Biochemist: The target is an excisionase from Pirellulaceae, possibly just one domain of it: MKTNLEKLERIQLISPEQLAQLLQVSQRTLRRMISAGKIITPKRVGRQLRWPLGDIQKWIEQGCPIPAGKR

The starting minibinder is: SSEFLKELLSIADEVVAEWGGEEEDIGVISEREMDRALRGFREIHRILRNEPDGREKAKEVLRRMYRRDPRPIANMLSNPLKLLEAAEAANNQ

Predicted starting complex, target first:
Amino acid sequence: MKTNLEKLERIQLISPEQLAQLLQVSQRTLRRMISAGKIITPKRVGRQLRWPLGDIQKWIEQGCPIPAGKR
Amino acid sequence: SSEFLKELLSIADEVVAEWGGEEEDIGVISEREMDRALRGFREIHRILRNEPDGREKAKEVLRRMYRRDPRPIANMLSNPLKLLEAAEAANNQ
Repeated sequence: MKTNLEKLERIQLISPEQLAQLLQVSQRTLRRMISAGKIITPKRVGRQLRWPLGDIQKWIEQGCPIPAGKR
Repeated sequence: SSEFLKELLSIADEVVAEWGGEEEDIGVISEREMDRALRGFREIHRILRNEPDGREKAKEVLRRMYRRDPRPIANMLSNPLKLLEAAEAANNQ
């Protein structure tokens, strides 16, 4: 039903710089919140941290819950 | 799922219309301010899901959050297209 292009939009990757800018926090603050488990957990892509855009949208739609497991 | 976001954006539009406020220099938001905003957002979500006629209660919570600092909520809720555009720009490099 949905095309691959629509699915591809949901897997576009957001960098820590982009997320920090959108939330208007410093990257240091973002890193501390990630470590403290207060914000959606990033995925590791090679040596970099990234968030799929759809995961960020889903996290917001769910009311910004504390990530489960803190891992 | 999108039902929550649709309801929240509707409430946010009403609060913004009431507020009409101005901002000084925006600066960066501290960890404490962001943590407070996220807790408020979770409370609004709980109210809208669990309380009958919770819309007005959620609106009051959002009104308080905007009075304190509108920036975290506005960016997370009002700019999903900006997030998508940023991701597209990064992919087109």

Structural biologist: Every structure and binding effect we discuss is computed, not measured.

Biochemist: Binder L38 packs against target W59 and C64, while binder R42 touches target C64 and I66 and hydrogen-bonds to the C64 backbone. How does L38Q with R42Y compare with the starting design, our reference?

Structural biologist: It is predicted to fall far short, with no reliable pose. A polar glutamine may suit that greasy patch poorly, and tyrosine may not replace arginine's bond, but the effects can't be separated.

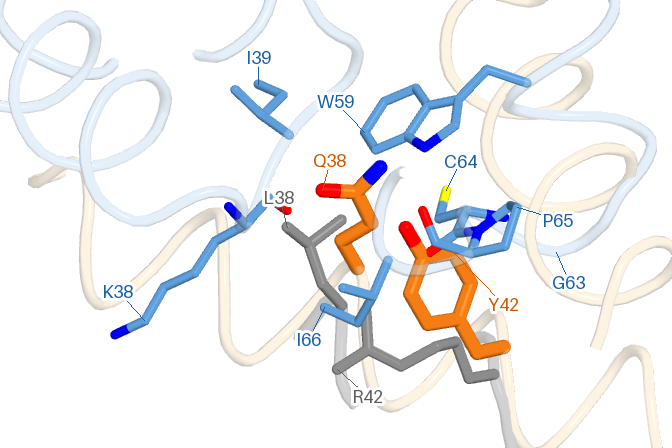
Binder L38Q and R42Y laid onto the starting pose near target W59, C64 and I66, with old side chains gray, new ones orange and target residues blue. The close-ups each come from a single predicted structure, whose polar contacts are dashed; a bond that most other predictions lack is treated as absent in the text.

Biochemist: H45, in binder helix 2, touches target Q62 and G63 and bonds to the Q62 backbone. Does H45R attach better?

Structural biologist: No, it is predicted to attach less well. Arginine makes the same contacts, so they don't explain the drop.

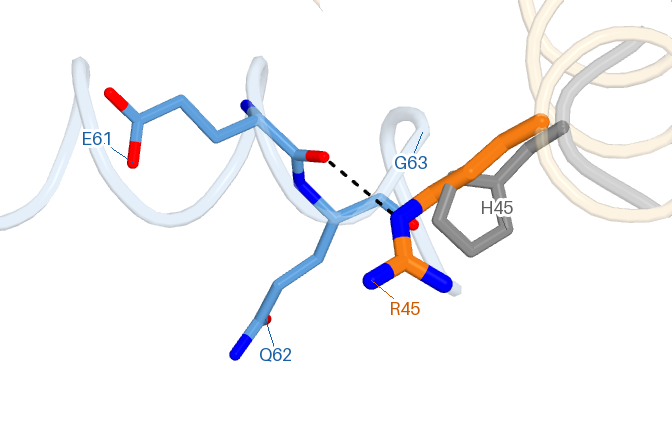
Binder H45R beside target E61, Q62 and G63.

Biochemist: Nearby, binder F41 grazes target G63 and C64. How would you rate F41Y with H45Q for affinity?

Structural biologist: Negative, the prediction says, and the pose becomes uncertain. Either mutation could be responsible.

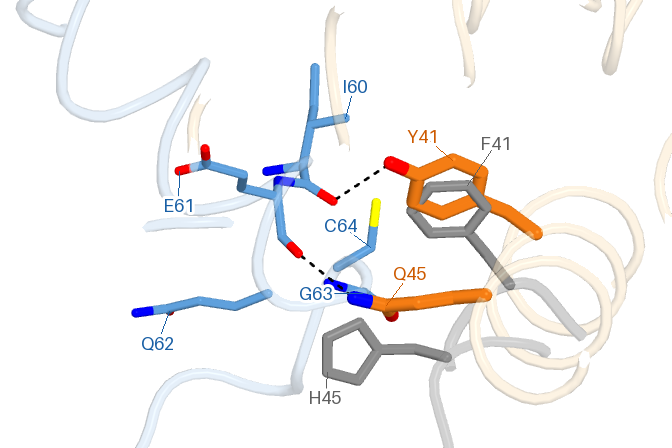
Binder F41Y and H45Q near target Q62, G63 and C64.

Biochemist: Could F41Y alone cost the binder some grip?

Structural biologist: No, the predicted grip stays about as before. Tyrosine just brushes target G63. That suggests H45Q, alone or in combination, caused the previous loss. We keep the starting design.

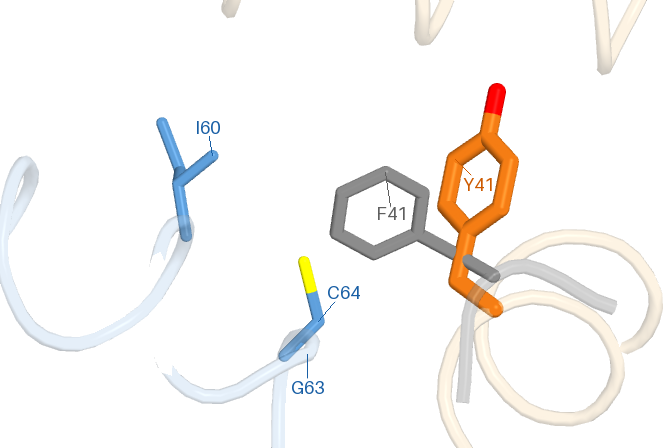
Binder F41Y near target I60, G63 and C64.

Biochemist: In binder helix 4, P72 has no steady contact and P80 grazes target Q57. After P72Y and P80L, how well does it bind?

Structural biologist: Far better, by prediction, so this becomes the reference. Y72 has no steady contact either, and L80 only grazes target I60, though the binder's N-terminus gains hydrogen bonds to target E61. Proline lacks a backbone amide hydrogen, so removing two may steady the helix.

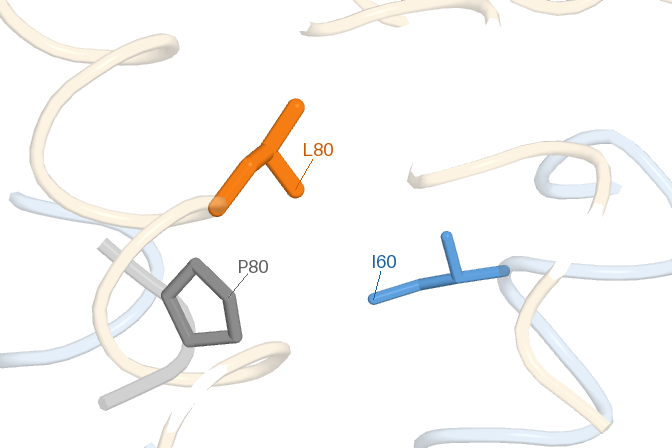
Binder P80L near target I60, with the old binder laid onto the new pose.

Biochemist: Binder loop residue V28 lies against target Q24 and V25. Binder H45 now bonds to the target's E61 backbone and touches Q62 and G63. How does V28K with H45R compare?

Structural biologist: It is predicted to outperform the reference, and replaces it. K28 also reaches target S26, R45 keeps the bond and adds packing on target E61, and binder Y72 engages target L23 and Q24. Longer side chains may help, but H45R alone hurt earlier, so neither mutation gets sole credit.

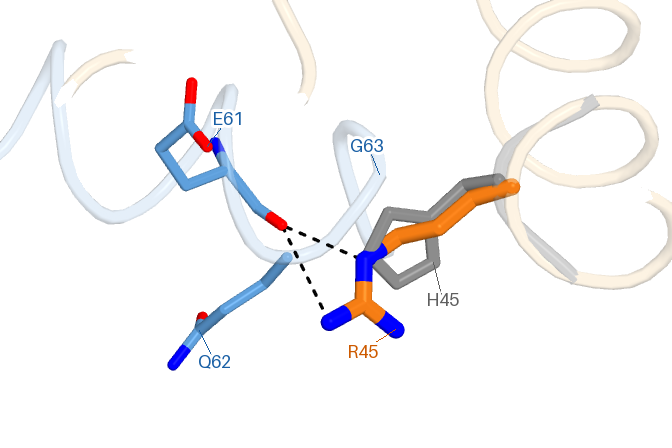
Binder H45R against target E61, Q62 and G63.

Biochemist: In binder helix 4, L84 packs against target L53 and Q57, while N91 has no steady partner. Does L84Y with N91H attach better?

Structural biologist: No, far less well in the prediction. Y84 gains a hydrogen bond to target E61 but leaves L53, and H91 finds no partner. Losing the leucine-to-leucine packing may be the cost, though the mutations aren't separated.

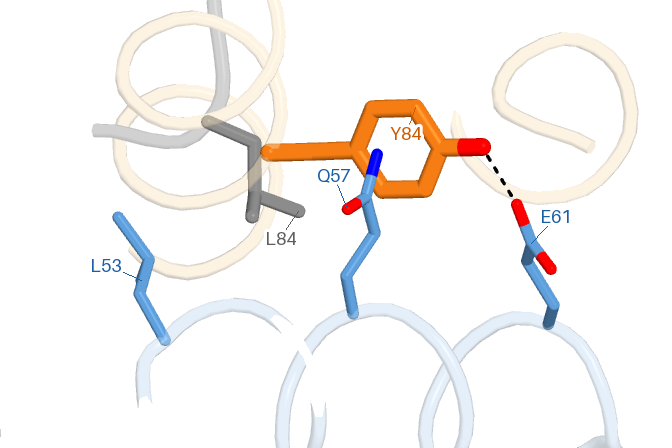
Binder L84Y near target L53, Q57 and E61.

Biochemist: Binder E3 bonds through its backbone to target E61, and binder D35 touches target K38. How do E3A and D35T rate?

Structural biologist: Null for affinity, as predicted, so the reference stays. Alanine keeps the backbone bond, and threonine hydrogen-bonds to target K38. Neither acidic side chain seems essential.

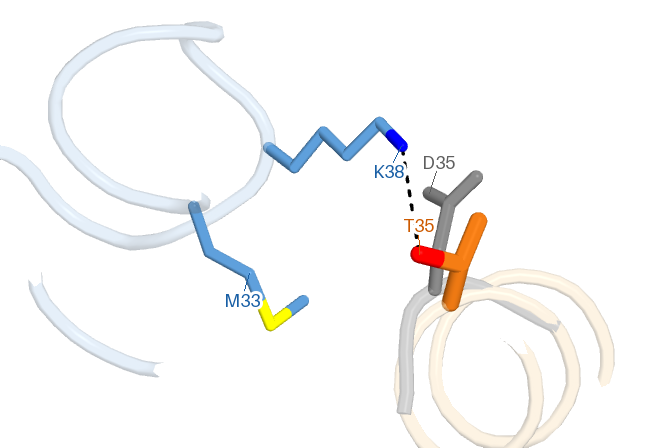
Binder D35T near target M33 and K38.

Biochemist: In binder helix 2, M34 packs against target L23, V25 and M33, and L38 against target W59 and C64. Could M34Y with L38I cost grip?

Structural biologist: Yes, the predicted grip loosens greatly. Y34 loses target V25, and I38 loses target W59. A rigid ring may fit this hydrophobic patch less well than flexible methionine, but isoleucine could contribute too.

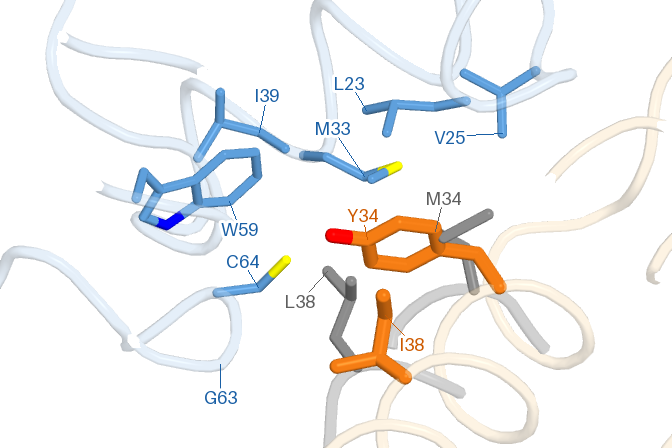
Binder M34Y and L38I near target L23, V25, M33, W59 and C64.

Biochemist: Binder S2 hydrogen-bonds to target Q57, while R64, in binder helix 3, has no steady contact. How well does it bind after S2E and R64K?

Structural biologist: Far less well, the prediction suggests. E2 merely brushes target Q57 and E61, the N-terminal backbone bonds to E61 vanish, and K64 has no steady partner. Repulsion between the glutamates is one possible cause.

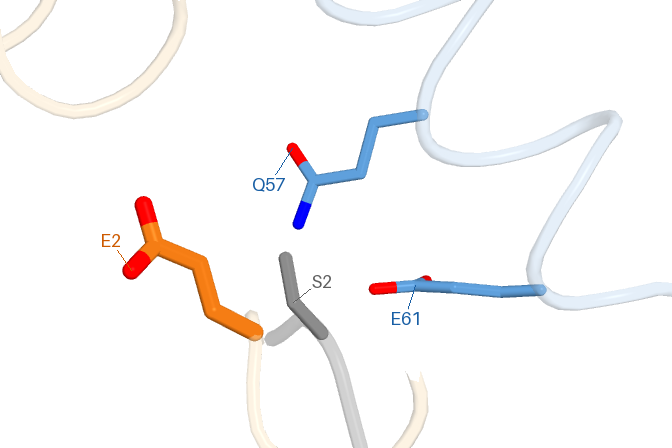
Binder S2E near target Q57 and E61.

Biochemist: P70, in binder helix 4, has no steady target contact. How does P70V compare?

Structural biologist: It is predicted to beat the reference, and we carry it forward. Valine has no steady contact either, so the effect is presumably indirect, through the helix. Binder F41 now packs against target I60 and G63, and binder L5 against target E61. Several N-terminal hydrogen bonds disappear here too, so their loss alone hardly explains the previous drop.

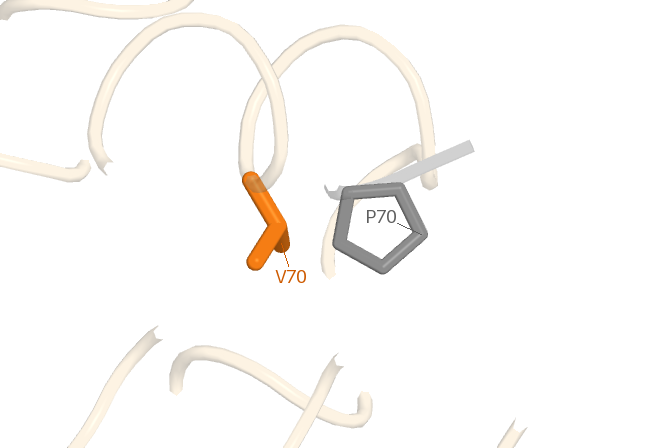
Binder P70V, with the old binder laid onto the new pose and no target residue close enough to draw.

Biochemist: Binder L80 now packs against target L22, Q57 and I60, and binder A90 grazes target R10. Does L80V with A90E attach better?

Structural biologist: No, about as before in the prediction, so the reference stays. Valine loses target Q57 but keeps both hydrophobic partners, which may suffice. E90 forms no steady contact.

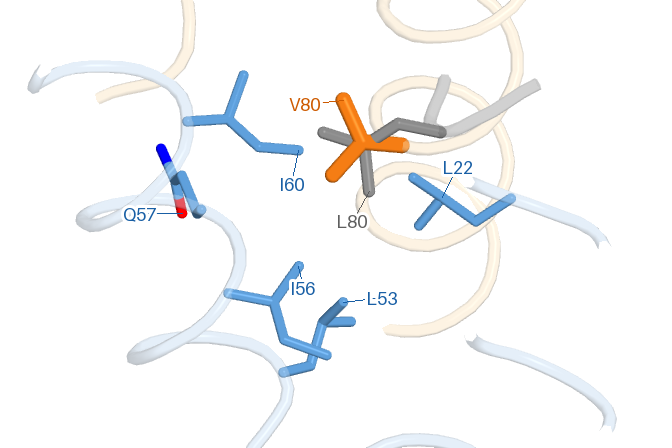
Binder L80V near target L22, Q57 and I60.

Biochemist: Binder F41 rests on target I60 and G63, and binder L83 on target L53. How do you rate F41Y with L83K?

Structural biologist: Most likely null for predicted affinity, and we keep neither. Y41 adds a bond to the target's I60 backbone. K83 touches target L22 and L53, its long carbon chain perhaps standing in for leucine.

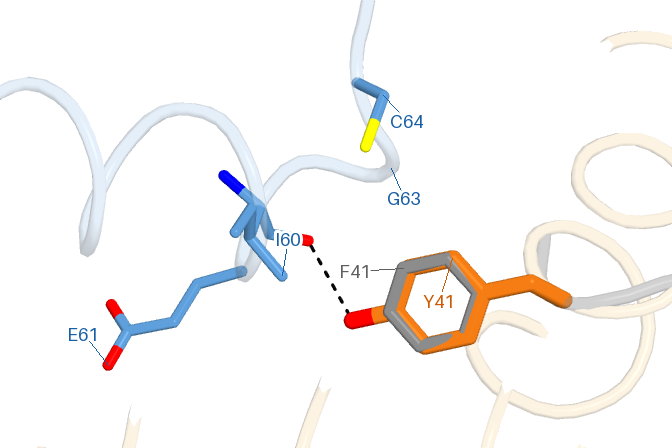
Binder F41Y near target I60 and G63.

Biochemist: Binder E31 touches target M33 and forms a salt bridge with target K38. Binder R45 bonds to the target's E61 backbone and touches Q62. Could E31D with R45K cost grip?

Structural biologist: No, the predicted grip holds, and so does the reference. D31 pairs with target R32 instead, and K45 packs along target E61 to G63 without the bond. Preserving both charges may be enough.

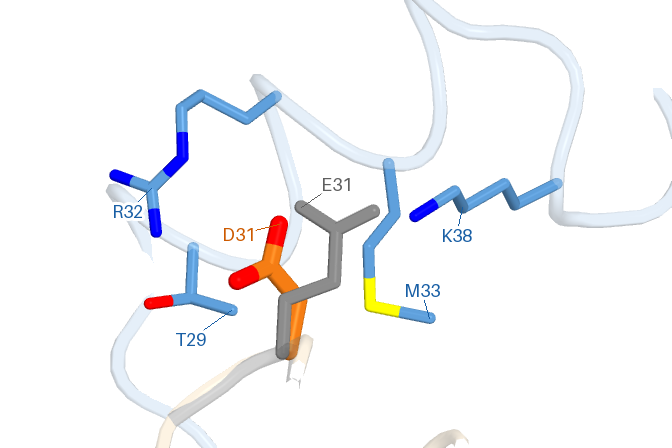
Binder E31D near target R32, M33 and K38.

Biochemist: Binder K28 lies along target Q24 to S26, and binder Y72 packs against and hydrogen-bonds to target L23 and Q24. How well does it bind after K28V and Y72S?

Structural biologist: About as well, by prediction, so we keep neither. V28 loses target Q24 and S72 has no steady contact, but binder I26 and G27 pick up Q24, perhaps compensating.

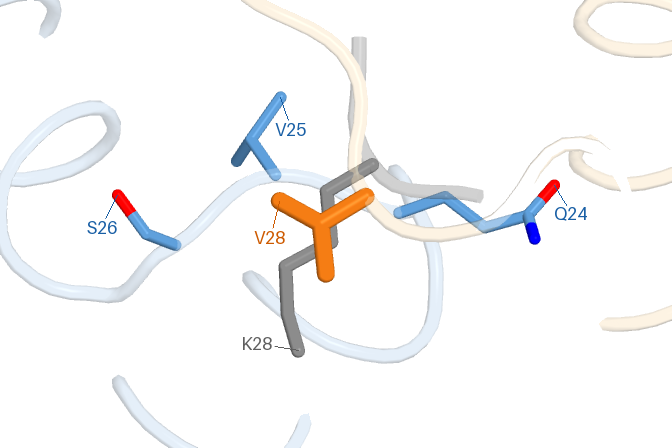
Binder K28V beside target Q24, V25 and S26.

Biochemist: Binder L38 now touches just target C64, with binder F41 on target I60 and G63. How does L38V with F41Q compare?

Structural biologist: It is predicted to match the reference, which stays. Valine still reaches target C64, while glutamine trades packing on target I60 for a bond to its backbone. Tolerance of valine here hints that M34Y caused the earlier loss with L38I.

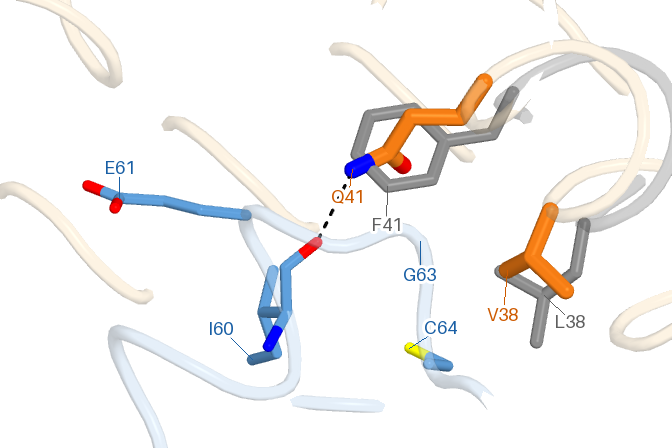
Binder L38V and F41Q near target I60, G63 and C64.

Biochemist: Given binder K28's contacts with target Q24 to S26, does K28R attach better?

Structural biologist: No, predicted binding is about the same. Arginine loses target Q24 but keeps V25 and S26, so this loop position seems permissive.

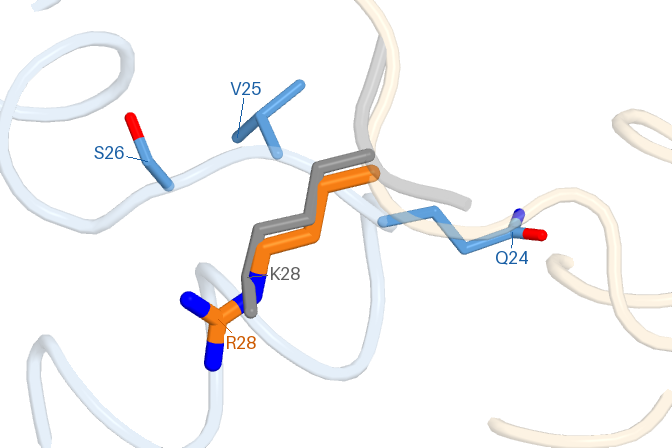
Binder K28R beside target Q24, V25 and S26.

Biochemist: Which design is best overall?

Structural biologist: The one carrying V28K, H45R, P70V, P72Y and P80L, predicted to bind far better than the start, with a confidently modelled interface: SSEFLKELLSIADEVVAEWGGEEEDIGKISEREMDRALRGFREIRRILRNEPDGREKAKEVLRRMYRRDVRYIANMLSNLLKLLEAAEAANNQ

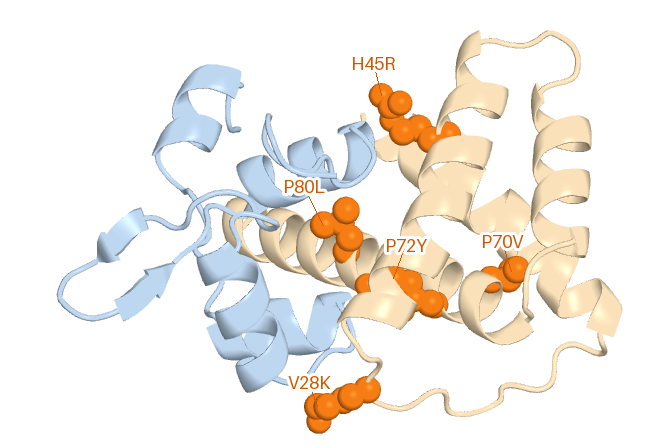
The final complex, with the target pale blue, the binder pale orange and side chains that differ from the start as orange spheres.

Biochemist: What does this target want from a binder?

Structural biologist: The predictions favor hydrophobic packing from two helices. That means binder M34 on target L23 and M33, an aliphatic residue at binder 38 on target C64, and binder M76, L80 and L84 across target L22, L23, L53 and I60. Helix 4 fares better with its prolines at 70, 72 and 80 replaced.

Around that core, they favor binder I29 and N75 bonding to target Q24, an acid at binder 31 facing target R32 or K38, and binder R42 and a long basic residue at 45 along target E61 to C64. Binder positions 28, 35, 41, 72 and 83 tolerate some variety.

They lean against tyrosine at binder 34, 42 or 84, glutamine at 38 or 45, and glutamate at 2, though each appeared only alongside another mutation.